Scientist: The target is hemoglobin from Permianibacter aggregans, with this sequence: MTNACAATGNVLAEKLGRERVARIVHHFYARVREHPRLKVPFLQHVQDWPQHEAIISHFWWVMLGGEKYLDYRYALPSKHHEAGFTPELLQDWLALFNSTLADFLDDEDRAAWMVHAERIGQSLMHFHHHPPSALLLGNLAKEL

The starting minibinder is: SVEEEIKEIIRELKRAYRRQRRRIRRRGDEDDEDALRFIEFALRLAMEYLKKVEEGELSEEEEEEALGQLETLLFMIRNLFP

In silico complex, binder last:
Amino acid sequence: MTNACAATGNVLAEKLGRERVARIVHHFYARVREHPRLKVPFLQHVQDWPQHEAIISHFWWVMLGGEKYLDYRYALPSKHHEAGFTPELLQDWLALFNSTLADFLDDEDRAAWMVHAERIGQSLMHFHHHPPSALLLGNLAKEL
Amino acid sequence: SVEEEIKEIIRELKRAYRRQRRRIRRRGDEDDEDALRFIEFALRLAMEYLKKVEEGELSEEEEEEALGQLETLLFMIRNLFP
């Protein structure tokens, strides 16, 4: 039974449930607000913590294989990102997230979730440091 | 194979790219343009990885990690930006 479930979609979201995902996210952001380095950009940019946590809980729910339940469009505005997202802050973020997951999950589930977090973090760092695309520049050239 | 899987991801990313361009023509807000740049980034990365796989430049472990990265990007694009 367990192996058949793993073969059909590895749905960690269903194993954990929405409440548990939301609880983990809540505890993570409580720790972010107390973290000496991470708190700075998050306190500057987060106006409504319950709303932020609800949006991020949904994000992780979907990433872990859950069915969407919010009609929310996640955006990655590279030009308006004031957080100062650096490799050092990413490492701080991943370490705090990993320790938070360790408090709620066994090692197997923690590691599986962390693979997603690490891949997302690395991709966002690469995206934020990329120059404007050739397509965007080509479109501007046509208008000029 | 990893090569065939990357090629399928590229096809899916191209479809997402065309859909996003149509969306920009209708709305054209900054968030739609950010999403287009993200899809283009994913396409460029996928094509770079495909080339490395075809040329034998990656170990088996590196191929699996590259595929995992691309699957994560495609998943985000399909589920989080529409």

Colleague: All structures and outcomes here are computational predictions, not experimental measurements.

Scientist: What does Glu30→Thr do to the binder?

Colleague: The calculation is indifferent to it. Glu30 only grazes the target's Lys79, and threonine makes no lasting contact. Binder Asp31 switches its salt bridge from the target's Arg73 to Lys79. The starting sequence remains the working design.

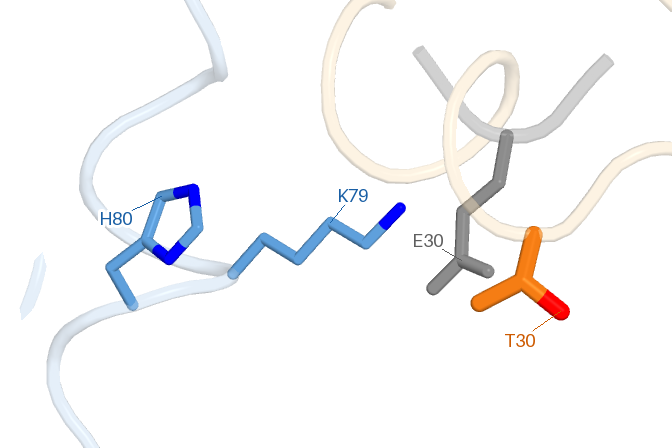
Glu30→Thr near target Lys79 and His80, with the old side chain gray, the new one orange and target residues blue. Dashes in these pictures mark polar contacts in a single prediction; the text counts only contacts that most of the models share.

Scientist: And Gly68→Trp, in the third helix?

Colleague: That mutant is disfavored. Glycine hardly reaches the target's Arg119, while tryptophan lies against Val115, His116 and Arg119. However, binder Asp29 and Asp31 lose their salt bridges to target Arg73, so the bulky ring may be unseating the binder. Glycine stays.

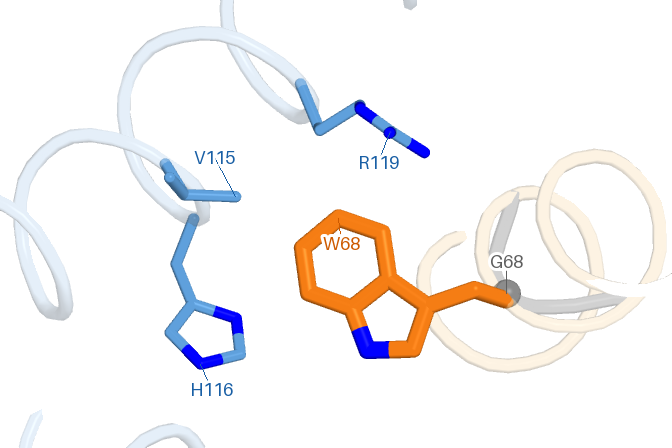
Gly68→Trp beside target Val115, His116 and Arg119, with the old binder overlaid on the new pose.

Scientist: How about Tyr17→Leu?

Colleague: It makes no real difference and is not kept. Neither side chain holds a contact with the target from this spot on the first helix.

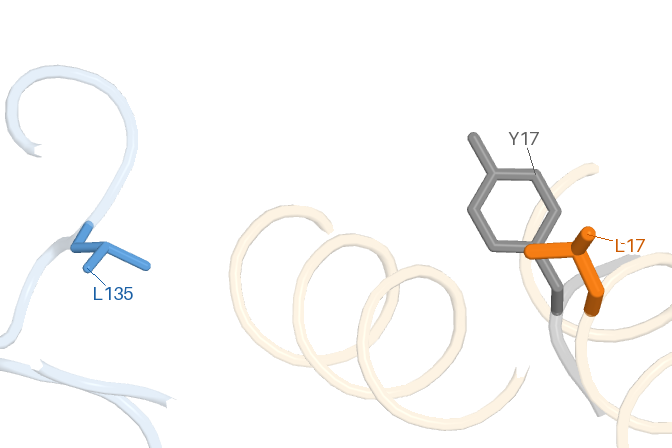
Tyr17→Leu with target Leu135.

Scientist: What if Glu30→Arg reverses the charge at position 30?

Colleague: The result is level with the working design, which stands. The faint contact with target Lys79 disappears, as with threonine, suggesting that position 30 contributes little.

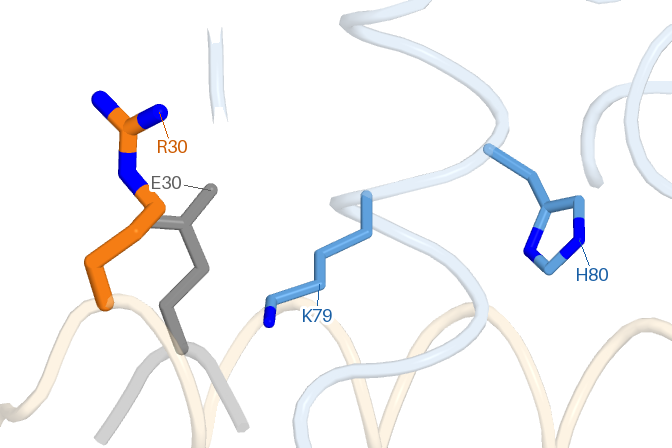
Glu30→Arg near target Lys79 and His80.

Scientist: What comes of Arg44→Ala, in the second helix?

Colleague: It is neither favored nor disfavored. Arginine brushes the target's His130, whereas alanine touches Leu136. The long charged side chain seems dispensable, but removing it gains nothing, so it stays.

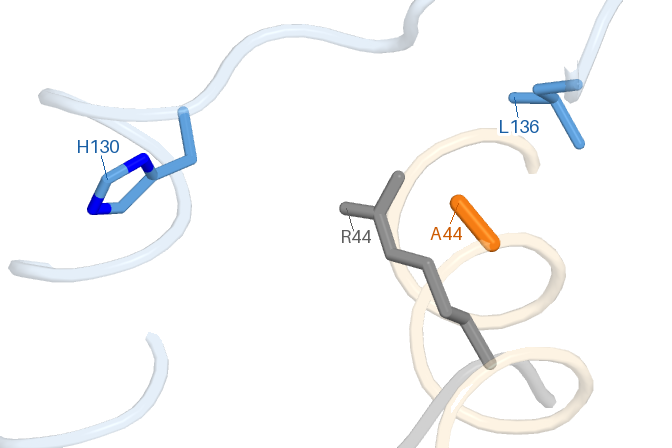
Arg44→Ala with target His130 and Leu136.

Scientist: Take Arg37→Thr/Glu40→Trp/Phe75→Ala/Phe81→Lys together.

Colleague: The calculation disfavors the set, and it is dropped. Trp40 reaches the target's Pro132, Leu136, Leu137 and Leu140, which glutamate did not engage. But Thr37 loses arginine's hydrogen bond to target Ser78, Ala75 lets go of Val62, and Lys81 abandons the ring's contacts with Tyr74, Ala75 and Leu76. Binder Leu80 also loses its backbone hydrogen bond to Tyr74. The losses probably outweigh the gain, though no single mutation can be blamed.

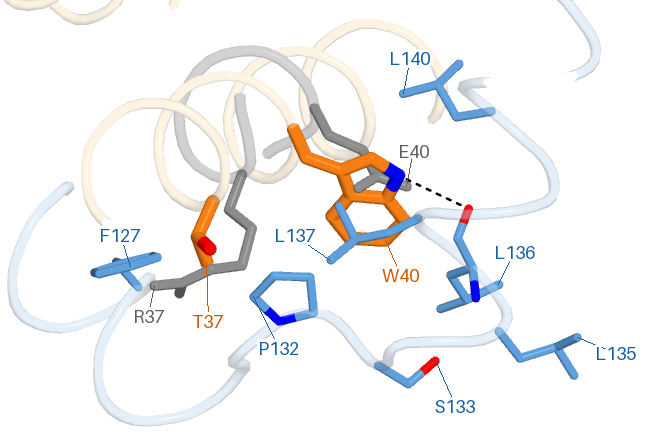
Glu40→Trp and Arg37→Thr with target Phe127, Pro132, Leu136, Leu137 and Leu140.

Scientist: And Phe75→His alone?

Colleague: This one is favored by the calculation and becomes the working design. Phenylalanine rests on the target's Val62 and Met63. Histidine keeps the Met63 contact and hydrogen-bonds to the backbone of Val62. A ring that can also donate a hydrogen bond apparently suits this spot.

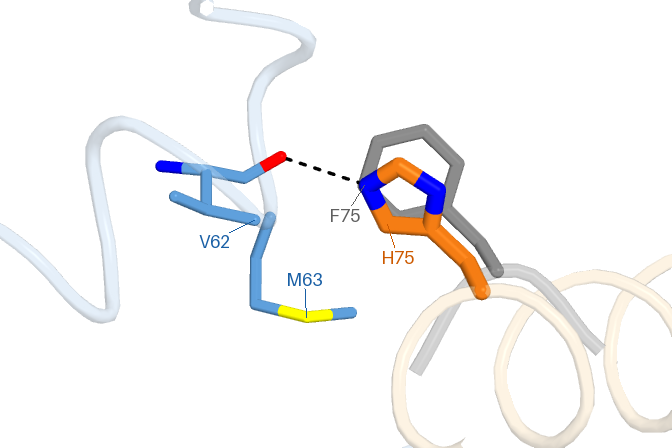
Phe75→His against target Val62 and Met63.

Scientist: How does Asp31→Gln fare on top of that?

Colleague: It is favored, and the working design now carries Gln31 with His75. Aspartate's salt bridge to target Arg73 becomes a hydrogen bond, with the side chain still lying along the arginine. Binder Arg27 also settles against Arg73, and Gln69 bonds to target Gln122. Since binder Asp29 and Asp32 already offer Arg73 negative charge, a neutral partner may fit better here.

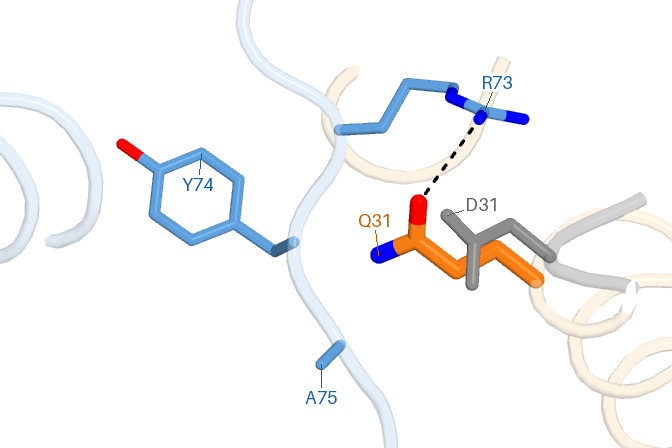
Asp31→Gln beside target Arg73, Tyr74 and Ala75.

Scientist: What about the binder's Leu73→Phe?

Colleague: The calculation strongly disfavors it, so leucine stays. Both side chains touch the target's Ser123. Elsewhere, binder Asp34 gains a hydrogen bond to Ser78 and Arg27 comes away from Arg73, but these small changes do not explain so large a drop.

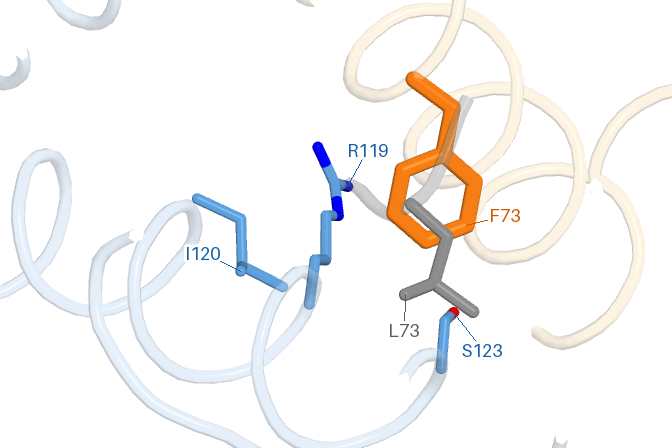
Leu73→Phe with target Arg119, Ile120 and Ser123.

Scientist: What happens with Asp32→Phe/Leu43→Phe/Leu80→Val/Phe81→Ile?

Colleague: That mutant is heavily disfavored and set aside. Phe32 forfeits the salt bridge to target Arg73, and Phe43 loses leucine's contact with Leu140. Near the binder's C-terminus, the shorter Val80 no longer reaches Met63 or the side of Tyr74, and Ile81 leaves Tyr74 and Leu76 for a backbone hydrogen bond to Arg73. The whole binder shifts, plausibly because several anchors weaken at once.

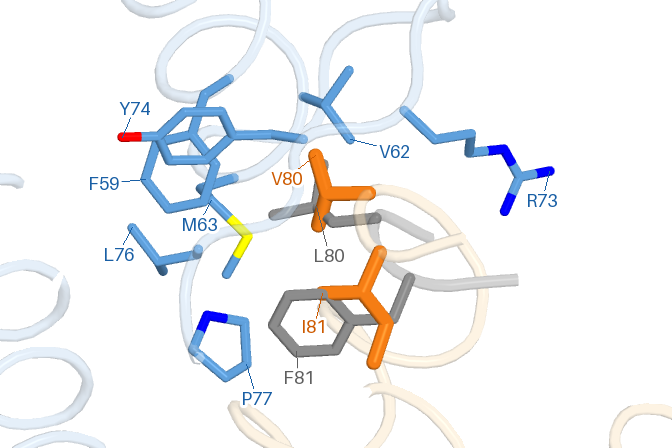
Leu80→Val and Phe81→Ile with target Phe59, Val62, Met63, Arg73, Tyr74 and Leu76.

Scientist: And Asp34→Glu?

Colleague: The calculation sees essentially no change. Aspartate skims the target's Leu76 and Phe127, and the longer glutamate sits more fully against Phe127. That is not enough to replace the working design.

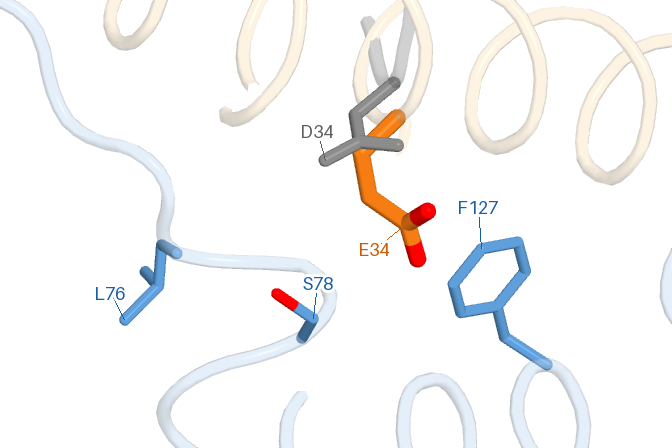
Asp34→Glu near target Leu76, Ser78 and Phe127.

Scientist: What does Met76→Gln do?

Colleague: It is strongly disfavored, and methionine is retained. Met76 nestles among the target's Met63, Ile120 and Leu124, while glutamine keeps only Met63. Binder Phe38 also loses Leu124, and Arg37 loses Phe127. The two side chains are similar in length, so the likely problem is a polar amide in a greasy pocket.

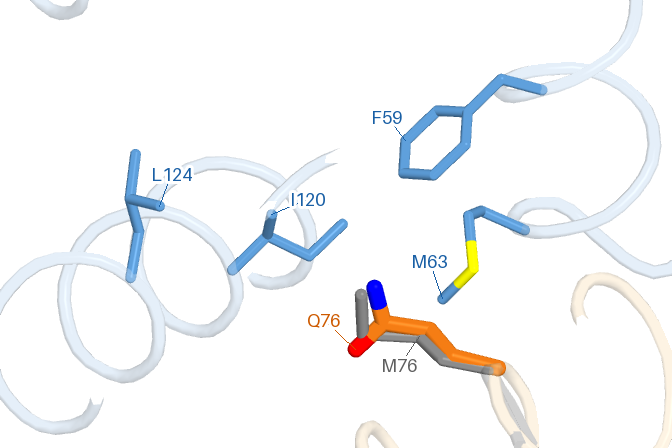
Met76→Gln among target Phe59, Met63, Ile120 and Leu124.

Scientist: How about Asp29→Glu, in the loop after the first helix?

Colleague: The calculation disfavors it, so aspartate stays. Either acid forms a salt bridge with target Arg73, but with glutamate, binder Arg27 and Gln31 no longer lie against that arginine. The extra methylene may disturb how the loop fits around it.

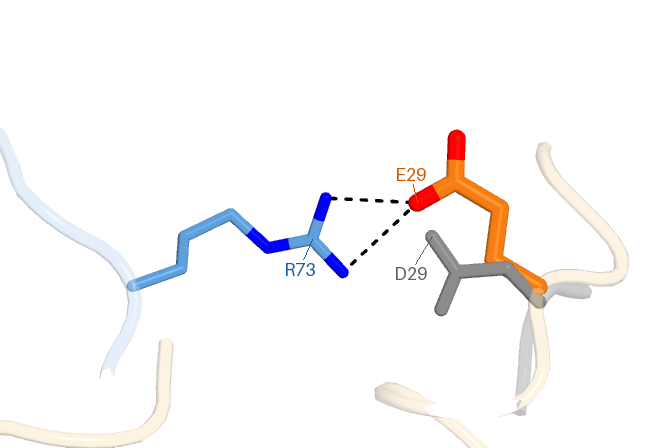
Asp29→Glu with target Arg73.

Scientist: And Ala42→Ser/Glu71→Gln/Thr72→Asp/Pro82→Val?

Colleague: The calculation favors this mutant, and all of its mutations join the working design. Thr72 leaned on the target's Arg119, whereas Asp72 touches Met63 and His116 and hydrogen-bonds to His116. Binder Met76 gains Phe59, although Gln69 loses Arg119 and Gln122. Positions 42 and 71 stay clear of the target, and 82 only grazes Arg73 either way. Asp72 is the most visible change, but it is not tested separately.

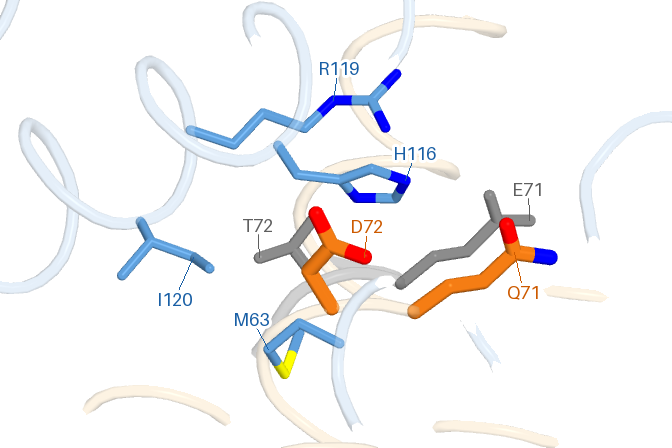
Thr72→Asp and Glu71→Gln near target Met63, His116, Arg119 and Ile120.

Scientist: What of Lys14→Arg/Arg44→Leu/Glu64→Met/Leu73→Tyr?

Colleague: It comes out about even and is not adopted. Tyr73 lies against the target's Arg119 and Ser123 and hydrogen-bonds to their backbone, where leucine now hardly touches Ser123. Leu44 keeps target Leu136 but loses the backbone bond that Arg44 now makes to His130. Arg14 preserves the Leu144 contact, and Met64 gives up a faint one with Arg119. Gains and losses may cancel, and ring size alone seems a poor explanation for the Phe73 result.

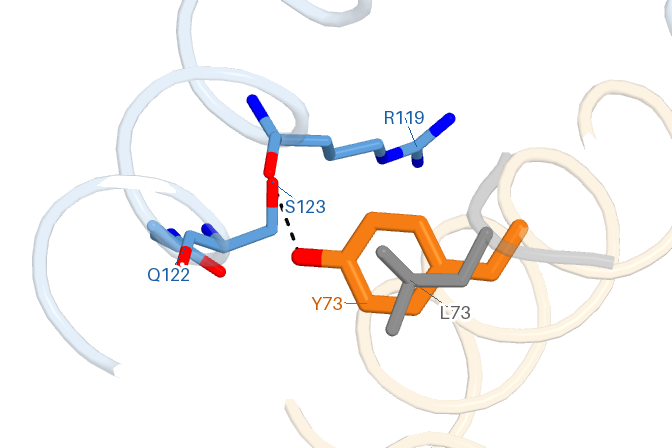
Leu73→Tyr beside target Arg119, Gln122 and Ser123.

Scientist: And Leu43→Val?

Colleague: The calculation has no preference, so leucine remains. Both reach the target's Leu140, suggesting that a smaller aliphatic side chain is enough there.

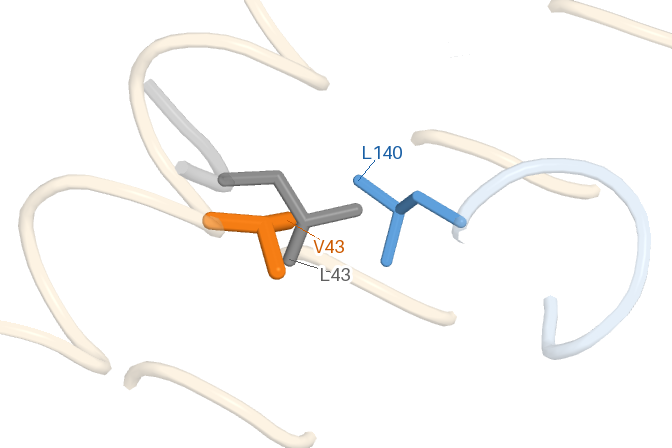
Leu43→Val against target Leu140.

Scientist: How does Glu40→Trp do by itself?

Colleague: It is neutral and is not carried forward. Glutamate by now touches the target's Pro132 and Leu137, and tryptophan adds Leu136 and Leu140. Covering more of this hydrophobic patch brings no predicted gain in binding. It also hints that the earlier set containing Trp40 suffered from its other mutations.

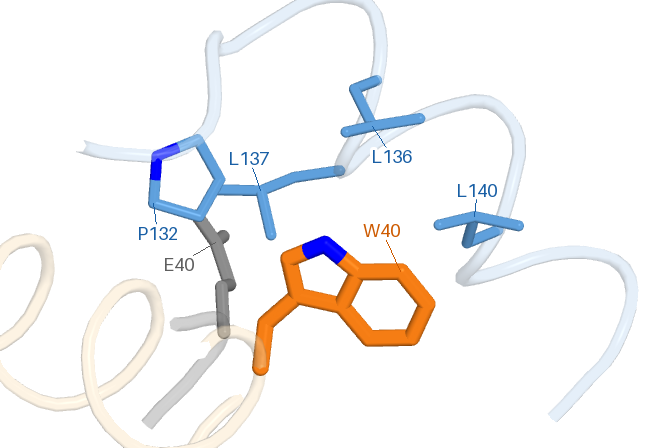
Glu40→Trp with target Pro132, Leu136, Leu137 and Leu140.

Scientist: What about Arg37→Trp/Leu73→Ser/Leu80→Trp/Phe81→Tyr?

Colleague: The combination is sharply disfavored and discarded. Trp37 extends from the target's Phe127 to Pro131 and Pro132, while Ser73 loses touch with Ser123. Trp80 still bonds to the Tyr74 backbone but leaves the pocket of Phe59, Val62 and Met63, and Tyr81 trades Tyr74 and Leu76 for Arg73. Emptying that pocket is a plausible cause, though not an isolated one.

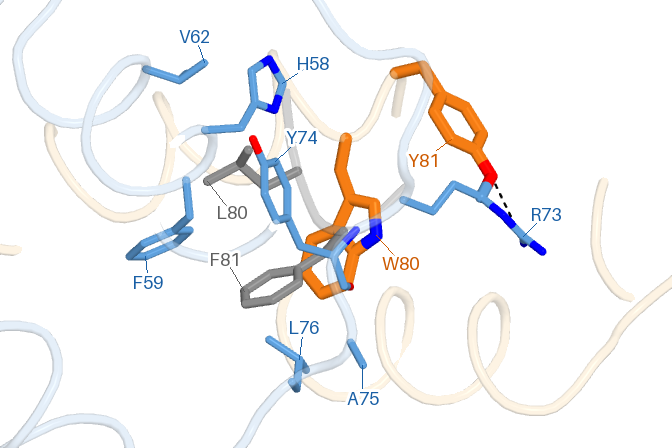
Leu80→Trp and Phe81→Tyr with target Phe59, Val62, Arg73, Tyr74, Ala75 and Leu76.

Scientist: And Asp34→Pro/Glu40→Ile/Arg44→Val/Glu64→Trp?

Colleague: The outcome is about the same as for the working design, which is kept. Pro34 retains the target's Leu76, Ile40 adds Leu140, and Trp64 skims Arg119 as glutamate did. Val44 loses the His130 bond and most of its hold on Leu136, while binder Gln31 releases Arg73. These positions seem tolerant, or their effects offset each other.

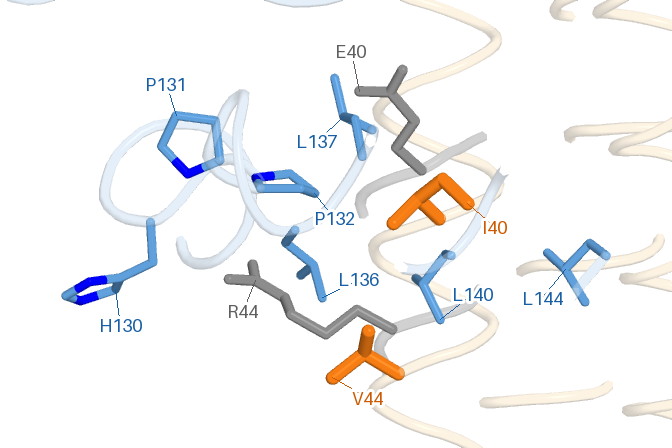
Glu40→Ile and Arg44→Val near target His130, Pro132, Leu136, Leu137 and Leu140.

Scientist: Which design is best overall?

Colleague: The one carrying Asp31→Gln/Ala42→Ser/Glu71→Gln/Thr72→Asp/Phe75→His/Pro82→Val. The calculation strongly favors it over the start and models its interface with confidence. Its sequence is: SVEEEIKEIIRELKRAYRRQRRRIRRRGDEQDEDALRFIEFSLRLAMEYLKKVEEGELSEEEEEEALGQLQDLLHMIRNLFV

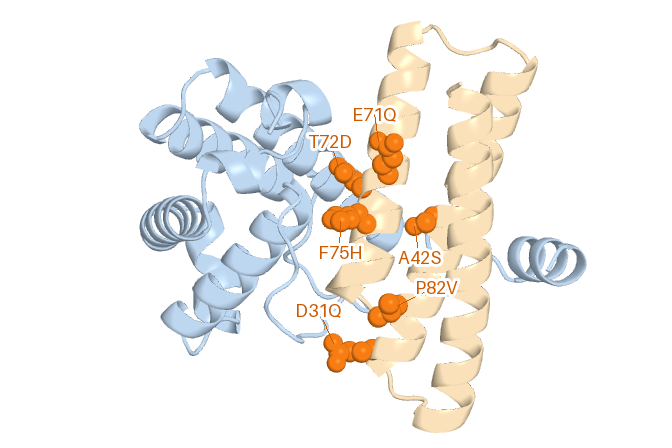
The whole final complex, with the target pale blue, the binder pale orange and side chains that differ from the start as orange spheres.

Scientist: So what does this target want from a binder?

Colleague: The predictions favor a hydrophobic center, with binder Met76 and Leu80 filling the surface formed by the target's Phe59, Val62, Met63 and Ile120, and Phe81 against Tyr74 and Leu76. Binder Phe38 and Phe41 cover the area around target Phe127, though neither is varied.

Around that center, they favor well-placed polar groups: His75 bonding to the target's Val62 backbone, short acids at 29 and 32 with a neutral Gln31 around target Arg73, and possibly Asp72 against His116. The binder's Glu65 and Gln69 add polar links to target Arg119 and Ser123. Binder positions 30, 34, 40, 43 and 44 tolerate change, and extra hydrophobic bulk at 40 earns nothing.

The predictions argue against a polar amide at 76, tryptophan at 68, phenylalanine at 73 and a longer acid at 29. Every mutant that replaces Leu80 or Phe81 is also disfavored, always alongside other mutations, so both are best left in place.